# Designing a minibinder against ATP synthase subunit delta

A tyrosine, with its broad ring and hydrogen-bonding tip, sits beside a proline in a largely helical site on bacterial ATP synthase subunit delta. Here that site is the target of a 72-residue minibinder. All structures and effects on binding come from computational prediction, not laboratory testing.

Target: MAELATLARPYANAVFDIASEREALDRWSRMLTVASAAVAEPTVQAMIESPAVTDEQKAHGLIDVVRDELDDAGRRFLHTLAANKRLTLLPEIGTQFEALKAEAERVLDVEIASAVSLSNDELDRFTDALKHRYERDIQLSTVVDADLIGGARVRAGDTVVDGSVRGKLDKLAESLGRT

Starting binder: MSLAEFARELRRLRRSLDDPRNRRRFDELVDELQKRFQRFIKRVIKNGGSSDPEDRRIAREFEAALEIIRPD

Folding the sequences together gives this model.
């Protein structure tokens, strides 16, 4: 009998590759999360385990439960799992996918908007501080925005810090935790 | 190496994993099998899903070979 992680790994890696190629990691994360939650429901488990329900019917039943959360590729994936009798791997697949996604997101994209151009020394200092604080590689871009008050705004991923970042990187780090 | 050959070799090696050479070879075959399965699954999803009975048969062969590698 194979360990759950061993059986799940090829599936998780395959969908991670697809999601990476399509720049769709967040979409696939959401699809896998809702599908995994649906599989955990007792009624869905009873359907998946029923000898009276065909593999195709199991796929359609799960797709109906999650409805609009799946795109075409997500539905094809659930059909693939059902045909292989592996719908119960979905929680482990989701766990492995999130680990792969977290590793891929180690590069933190940062945009600095400031009222005036930043010097290379200032950019290097910001990059080093962000790298030290978050222990991630930084991909930095800059834009000049004359409407800013207080010097700069920093966007790191989906988080925005409004205000000066030149002297207070601790405040920046705290604000990034508040998305 | 065919999937049947993977399965036979994995069963043979599993019986004598005390030998480090057999353990190393076992681990190599497991890694290769998982990589092949990953590529197959990716292709199936990209090509419109797995309604094709041949694809389902191939997937079951991969999974049967992977079942051999597990401690129970």
């Amino acid at each position: 009998m194979a360990e759950l992680a061993t059986l799940a790994r090829p599936y998780a890696n395959a969908v991670f590759d697809i999601a990476s190629e399509r720049e769709a990691l967040d979409r696939w994360s959401r699809m896998l999360t809702v599908a995994s939650a649906a599989v955990a429901e007792p009624t869905v488990q009873a359907m998946i385990e029923s000898p009276a329900v065909t593999d195709e019917q199991k796929a359609h039943g799960l797709i109906d439960v999650v409805r609009d959360e799946l795109d075409d590729a997500g539905r094809r994936f659930l059909h693939t799992l059902a045909a292989n009798k592996r719908l119960t791997l979905l929680p482990e697949i989701g766990t492995q996918f999130e680990a792969l996604k977290a590793e891929a997101e180690r590069v933190l994209d940062v945009e600095i908007a400031s009222a005036v151009s930043l010097s290379n020394d200032e950019l290097d200092r910001f990059t080093d501080a962000l790298k030290h604080r978050y222990e991630r590689d930084i991909q930095l871009s800059t834009v000049v925005d004359a409407d800013l008050i207080g010097g700069a705004r920093v966007r790191a991923g989906d988080t925005v810090v409004d205000g000066s970042v030149r002297g207070k990187l601790d405040k920046l780090a705290e604000s990034l935790g508040r998305t | 190496m065919s999937l049947a050959e993977f399965a036979r070799e994995l069963r043979r090696l599993r019986r004598s994993l005390d030998d480090p050479r057999n353990r190393r070879r076992f681990d190599e075959l497991v890694d290769e099998l998982q990589k092949r399965f990953q590529r197959f699954i990716k292709r199936v999803i990209k090509n419109g899903g797995s309604s094709d009975p041949e694809d389902r048969r191939i997937a079951r062969e991969f999974e049967a070979a992977l079942e051999i590698i597990r401690p129970d």

Each mutant is built from and compared with the reference, the best design so far. Substituted residues belong to the binder, and the residues they touch belong to the target.

## Mutant 1

Problem: In helix 2, Ile41 packs against target Pro10, Tyr11 and Ala14. Loop residue Gly48 grazes Arg76, while in helix 3 Glu67 pairs with Arg86 and Ile69 touches Thr6. Is predicted binding diminished in p.Ile41Phe/p.Gly48Tyr/p.Glu67Ile/p.Ile69Gln?

Solution: Yes, greatly. No reliable binding arrangement emerges. Crowding at 41 and a lost salt bridge are both plausible causes.

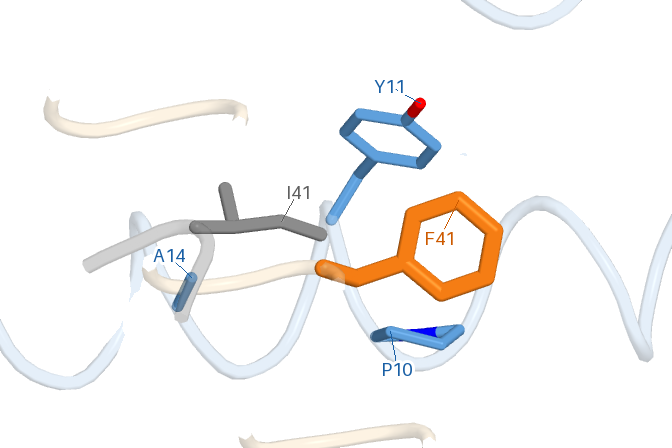
p.Ile41Phe overlaid on the earlier pose near Pro10, Tyr11 and Ala14, with the old side chain gray, the new one orange and target residues blue. The close-ups each come from a single predicted structure, whose polar contacts are dashed; the description keeps to bonds found in a majority of the models.

## Mutant 2

Problem: Lys46, in helix 2, touches target Ile18 and forms a salt bridge with Glu21; terminal Asp72 has no lasting contact. What is the expected binding outcome of p.Lys46Tyr/p.Asp72Asn?

Solution: Likely much impaired. Tyrosine keeps Ile18 and reaches target Arg22, Ala73 and Trp28, but binder Ile41, Lys42 and Glu63 each lose a contact. The ring may shift the binder's seating.

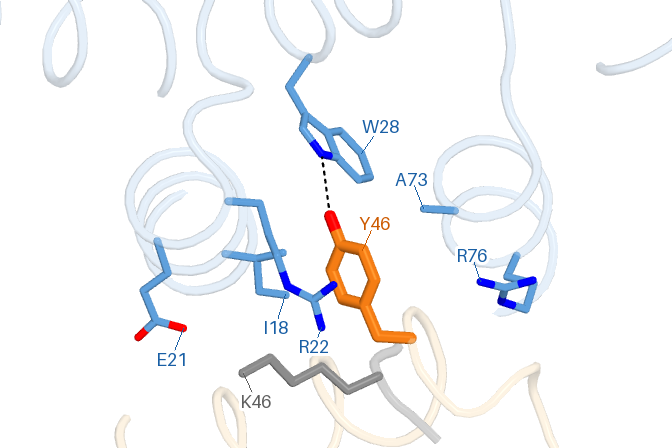
p.Lys46Tyr with target Ile18, Arg22, Trp28 and Ala73.

## Mutant 3

Problem: Glu63, in helix 3, hydrogen-bonds to target Tyr11 and both packs and pairs with Arg86. Going by predicted binding, would you regret ordering p.Glu63Ser/p.Asp72Met?

Solution: Probably; binding is predicted to worsen. Serine only grazes target Asn84 and Arg86, and seems too short to hold Tyr11. Position 72 still makes no steady contact.

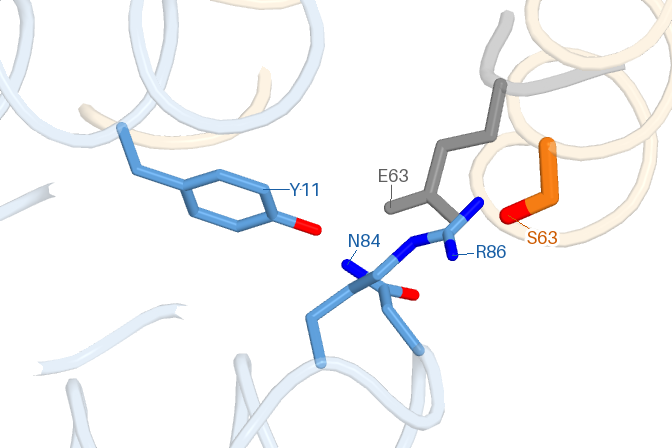
p.Glu63Ser with target Tyr11, Asn84 and Arg86.

## Mutant 4

Problem: In the binder's loops, Gly49 brushes target Arg76 and Thr80, and Arg70 lies against Glu3. Does p.Gly49Leu/p.Arg70Leu improve modelled binding?

Solution: No, it is a regression. Leu49 finds no steady partner, while Leu70 keeps Glu3 and adds Thr6. Losing glycine's flexibility, or a positive charge beside Glu3, may be responsible.

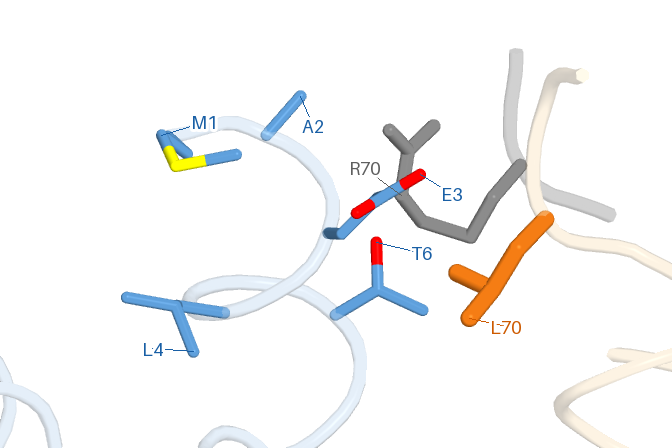
p.Arg70Leu with target Glu3 and Thr6.

## Mutant 5

Problem: Phe37, in helix 2, packs against target Pro10 and Tyr11; loop residue Ser50 touches Thr80. Is p.Phe37Leu/p.Ser50Phe predicted to bind worse than the reference?

Solution: Yes, worse. Leu37 keeps both partners and Phe50 adds Ala83, but binder Ile41 loses Pro10 and Glu63 loses its bond to Tyr11. Either substitution could be unsettling the central packing.

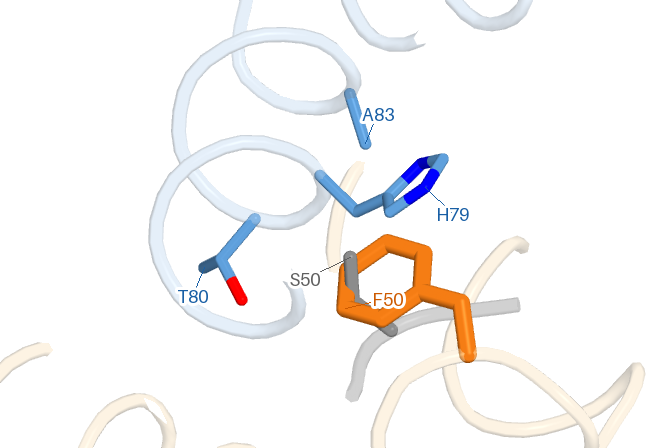
p.Ser50Phe with target His79, Thr80 and Ala83.

## Mutant 6

Problem: In helix 2, Gln38 touches target Pro10, Asn13 and Ala14 and hydrogen-bonds to Asp17. Lys42 touches Asp17 and Ile18 and pairs with Glu21. Does p.Phe37Leu/p.Gln38Met/p.Lys42Tyr/p.Arg70Met make the modelled binder stickier?

Solution: No, far less sticky, with no dependable pose. Removing polar partners from the target's acidic patch may contribute.

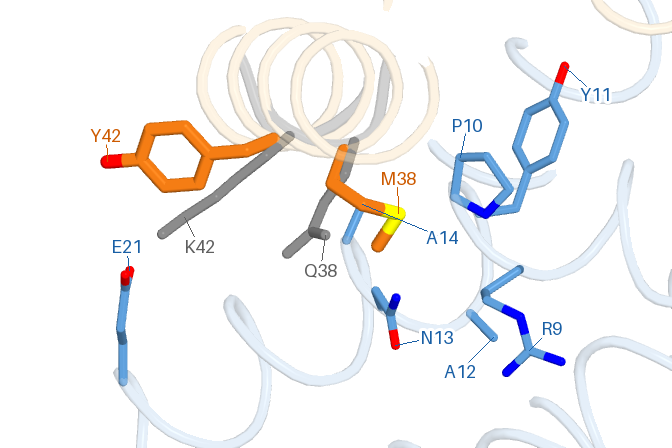
p.Gln38Met/p.Lys42Tyr overlaid on the earlier pose near target Pro10, Asn13, Ala14 and Glu21.

## Mutant 7

Problem: Ile45, in helix 2, packs against target Ile18 and Phe77, and its backbone hydrogen-bonds to Arg76. Arg56, in helix 3, touches Ala83. Is predicted binding diminished in p.Phe37Leu/p.Ile45Ser/p.Gly49Glu/p.Arg56Met?

Solution: Yes, severely; the complex cannot be placed with confidence. Small, polar serine probably leaves a hydrophobic patch unfilled, though the other substitutions may share the blame.

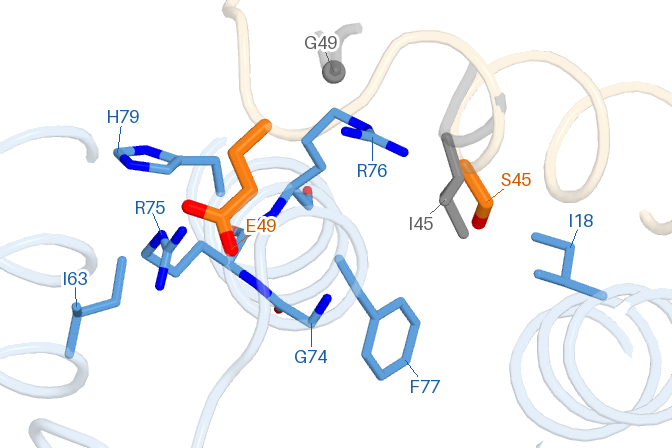
p.Ile45Ser/p.Gly49Glu overlaid on the earlier pose near target Ile18, Arg76 and Phe77.

## Mutant 8

Problem: Lys46 touches target Ile18 and pairs with Glu21, while Phe62, in helix 3, has no steady contact. What is the expected binding outcome of p.Lys46Glu/p.Phe62Tyr?

Solution: Likely improved, and this becomes the reference. Glu46 keeps Ile18 but brings a like charge close to Glu21, and Tyr62 stays clear of the target. These contacts do not explain the gain.

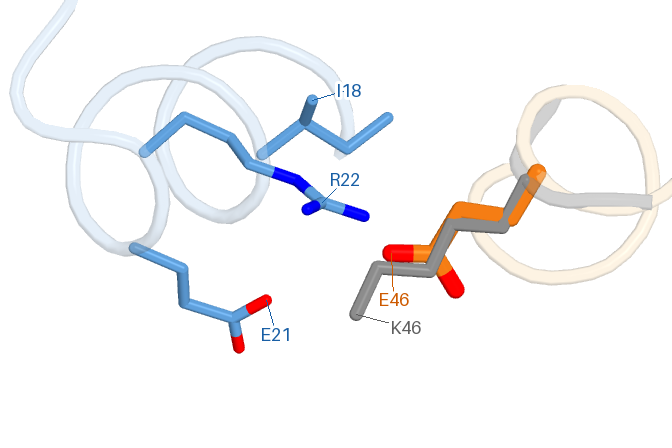
p.Lys46Glu with target Ile18, Glu21 and Arg22.

## Mutant 9

Problem: Lys42 lies along target Asp17 and Ile18 and pairs with Glu21; Pro71, in the tail, has no lasting partner. On predicted binding, would you regret ordering p.Lys42Phe/p.Pro71Lys?

Solution: Probably; the predicted loss is large. Phe42 touches all three residues without a salt bridge, binder Ile41 loses Pro10, and Lys71 grazes Glu3. A neutral ring seems a poor match for acidic neighbours.

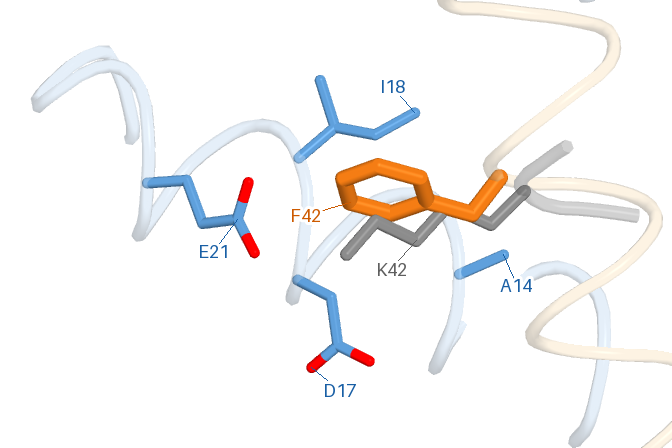
p.Lys42Phe with target Asp17, Ile18 and Glu21.

## Mutant 10

Problem: Ile45 packs against target Ile18 and Phe77, and Arg56 now also hydrogen-bonds to the backbone of Ala83. Does p.Ile45Val/p.Arg56Asn improve modelled binding?

Solution: No, it is a step back. Valine keeps the same partners, but Asn56 merely brushes Ala83 and Asn84. The lost hydrogen bond, or valine's smaller volume, could account for it.

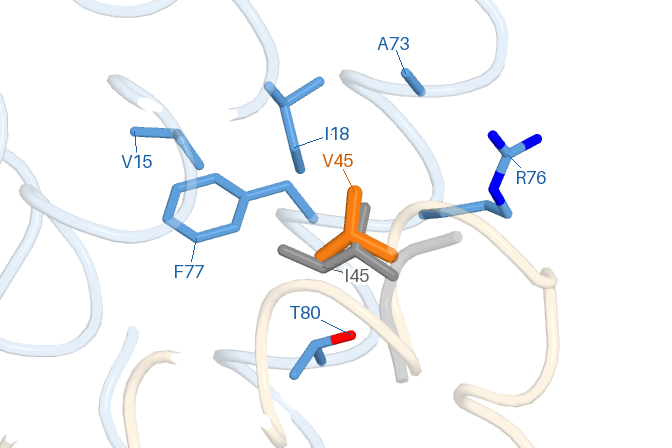
p.Ile45Val with target Ile18, Arg76 and Phe77.

## Mutant 11

Problem: Glu63 engages target Tyr11 and Arg86, and Ile69 touches Thr6. Is p.Glu63Gln/p.Ile69Met predicted to bind worse than the reference?

Solution: No, it is about equivalent, and the reference stays. Gln63 hydrogen-bonds to Tyr11, Arg86 and the Asn84 backbone, while Met69 keeps Thr6. Set beside the serine mutant, this suggests reach and hydrogen bonding matter more at 63 than charge.

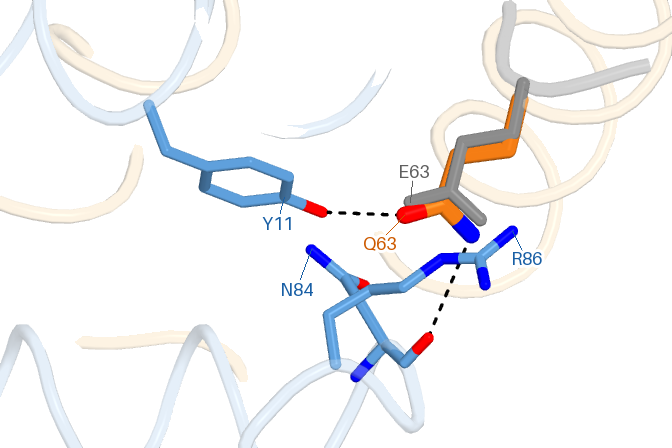
p.Glu63Gln with target Tyr11, Asn84 and Arg86.

## Mutant 12

Problem: Ile41 sits against target Pro10, Tyr11 and Ala14, and Glu67 pairs with Arg86 while lying near the like-charged Glu3. Does p.Ile41Trp/p.Gly49Tyr/p.Arg56Ser/p.Glu67Tyr make the modelled binder stickier?

Solution: No, much less sticky, and no convincing complex forms. Tryptophan may overfill the space at 41, but the polar links from 56 and 67 are also removed.

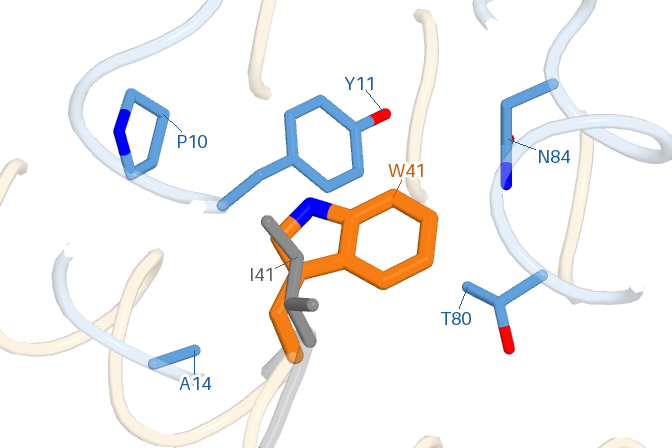
p.Ile41Trp with target Pro10, Tyr11 and Ala14.

## Mutant 13

Problem: Glu46 touches target Ile18 close to Glu21, and Leu66, in helix 3, packs against Leu7. Is predicted binding diminished in p.Glu46Ile/p.Leu66Phe?

Solution: Yes, sharply. Ile46 keeps Ile18, while Phe66 trades Leu7 for Pro10. Position 46 may prefer a charged side chain, or the rigid ring may fit poorly at 66.

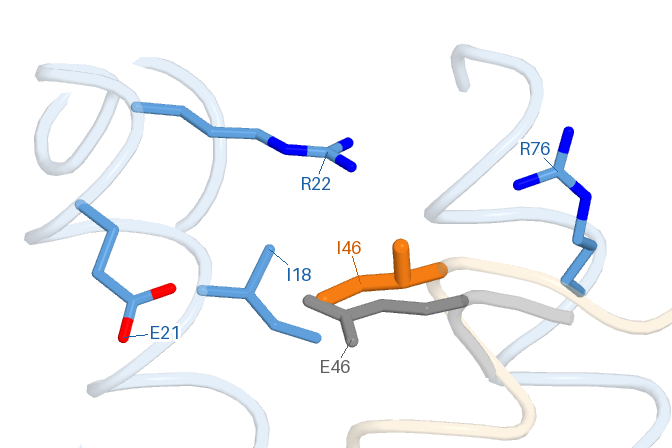
p.Glu46Ile with target Ile18, Glu21 and Arg22.

## Mutant 14

Problem: Asp27, in helix 2, has no steady contact. Gln38 touches target Pro10, Asn13, Ala14 and Asp17; Ile41 meets Pro10, Tyr11 and Ala14; Leu66 meets Leu7. What is the expected binding outcome of p.Asp27Arg/p.Gln38Ala/p.Ile41Leu/p.Leu66Met?

Solution: Likely improved, and all four are carried forward. Ala38 keeps only Pro10, Leu41 keeps Pro10 and Tyr11, and Met66 spans Thr6, Leu7 and Pro10. Arg27 stays out of contact, while binder Glu46 gains a salt bridge to target Arg22. A closer fit around Pro10 is plausible, but no substitution can be credited alone.

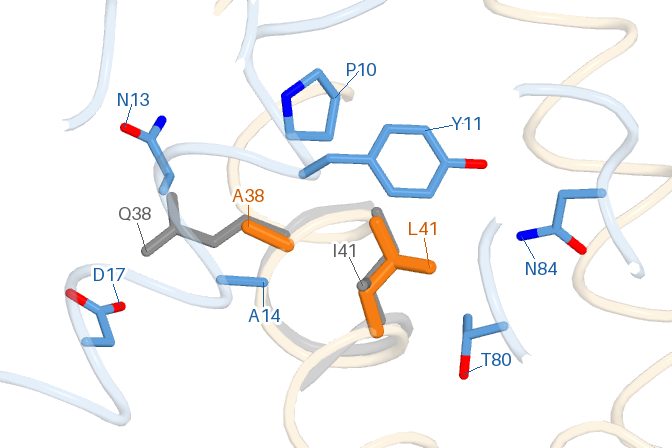
p.Ile41Leu/p.Gln38Ala with target Pro10, Tyr11, Asn13, Ala14 and Asp17.

## Mutant 15

Problem: Phe37 and Leu41 both cover target Pro10 and Tyr11, Ala59 in helix 3 grazes Asn84, and Arg70 touches Glu3. On predicted binding, would you regret ordering p.Phe37Gly/p.Leu41Asp/p.Ala59Val/p.Arg70Phe?

Solution: Probably; predicted binding falls steeply, leaving no trustworthy pose. Glycine removes a ring and aspartate puts a charge on a nonpolar surface, which likely dismantles the interface's core.

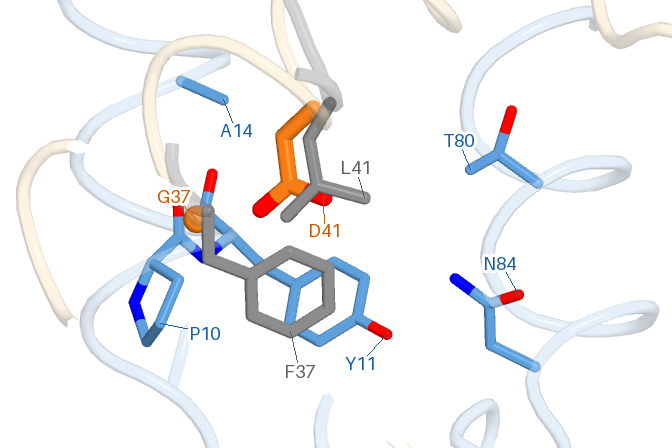
p.Leu41Asp/p.Phe37Gly overlaid on the earlier pose near target Pro10, Tyr11 and Ala14.

## Mutant 16

Problem: Ala38 touches target Pro10, and Ile45 now packs against Ile18, Phe77 and Thr80. Does p.Ala38Asn/p.Ile45Glu improve modelled binding?

Solution: No, it is a major regression with no settled pose. Burying glutamate among hydrophobic residues is the likelier cause, although Asn38 is not tested alone.

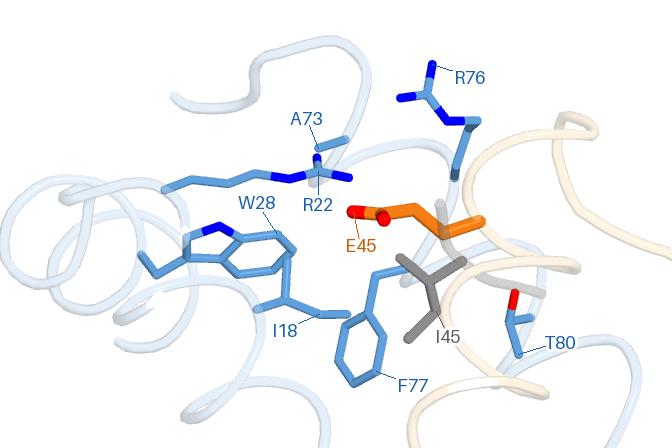
p.Ile45Glu with target Ile18, Phe77 and Thr80.

## Mutant 17

Problem: Leu41 covers target Pro10 and Tyr11; Met66 spans Thr6, Leu7 and Pro10; Ile69 and Arg70 touch Thr6 and Glu3, respectively. Is p.Leu41Met/p.Met66Thr/p.Ile69His/p.Arg70Ile predicted to bind worse than the reference?

Solution: Yes, far worse, and its placement is uncertain. More polar residues at 66 and 69 may weaken the packing, and methionine may not reproduce leucine's branched shape.

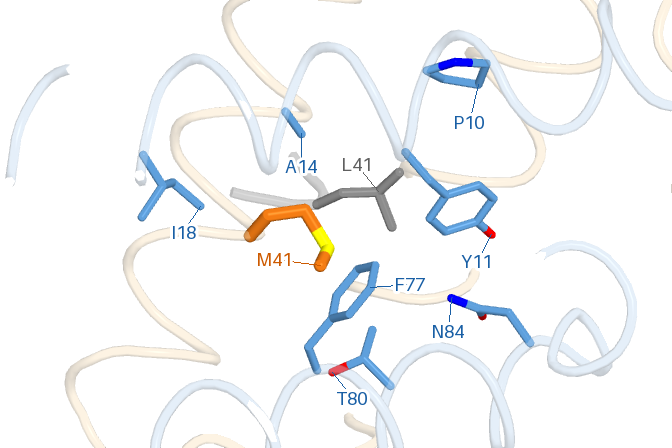
p.Leu41Met with target Pro10, Tyr11 and Ala14.

## Mutant 18

Problem: Phe37 and Met66 both touch target Pro10, and also Tyr11 and Thr6/Leu7, respectively. Glu46 touches Ile18 and pairs with Arg22, and Pro71 now meets Glu3. Does p.Phe37Leu/p.Glu46Asn/p.Met66Ala/p.Pro71Ala make the modelled binder stickier?

Solution: No, far less sticky. Leu37 loses Tyr11, Ala66 keeps only Thr6, and Ala71 leaves Glu3. Asn46 hydrogen-bonds to Arg22 and, through its backbone, to Arg76. New hydrogen bonds apparently cannot offset the thinner packing and lost salt bridge.

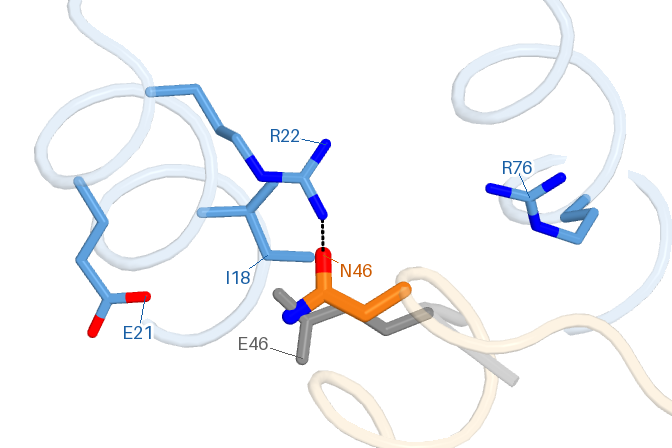
p.Glu46Asn with target Ile18, Arg22 and Arg76.

## The resulting design

Mutant 14 is the best overall, carrying p.Asp27Arg/p.Gln38Ala/p.Ile41Leu/p.Lys46Glu/p.Phe62Tyr/p.Leu66Met. It is predicted to bind far better than the start, with a confidently modelled interface.

Final binder: MSLAEFARELRRLRRSLDDPRNRRRFRELVDELQKRFARFLKRVIENGGSSDPEDRRIAREYEAAMEIIRPD

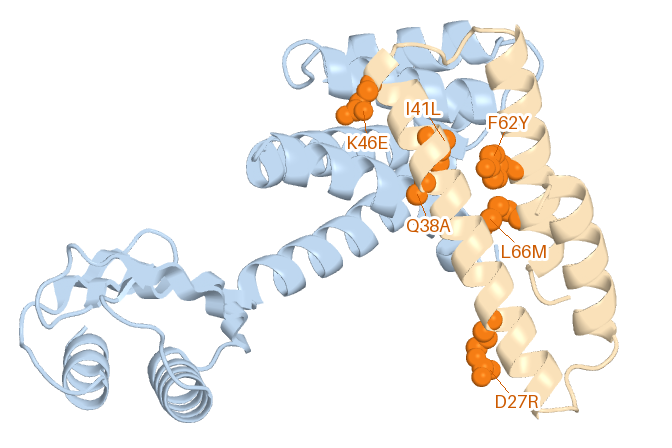
The final complex, with the target pale blue, the binder pale orange and side chains that differ from the start as orange spheres.

## What this target wants

The predictions favor a hydrophobic core: binder Phe37 and Leu41 over target Pro10 and Tyr11, Ile45 against Ile18 and Phe77, and flexible Met66 across Thr6, Leu7 and Pro10. A small alanine suffices at 38.

Around that core, they favor long polar side chains: binder Lys42 facing target Glu21, Glu46 facing Arg22, Arg56 reaching Ala83 and Asn84, Glu67 facing Arg86, and glutamate or glutamine at 63 linking Tyr11 and Arg86.

They disfavor rings at binder positions 41, 42 and 46, acids at 41 and 45, shorter side chains at 37, 45, 56, 63 and 66, and replacing Gly49 or Arg70. Because every mutant combines substitutions, these preferences remain inferences.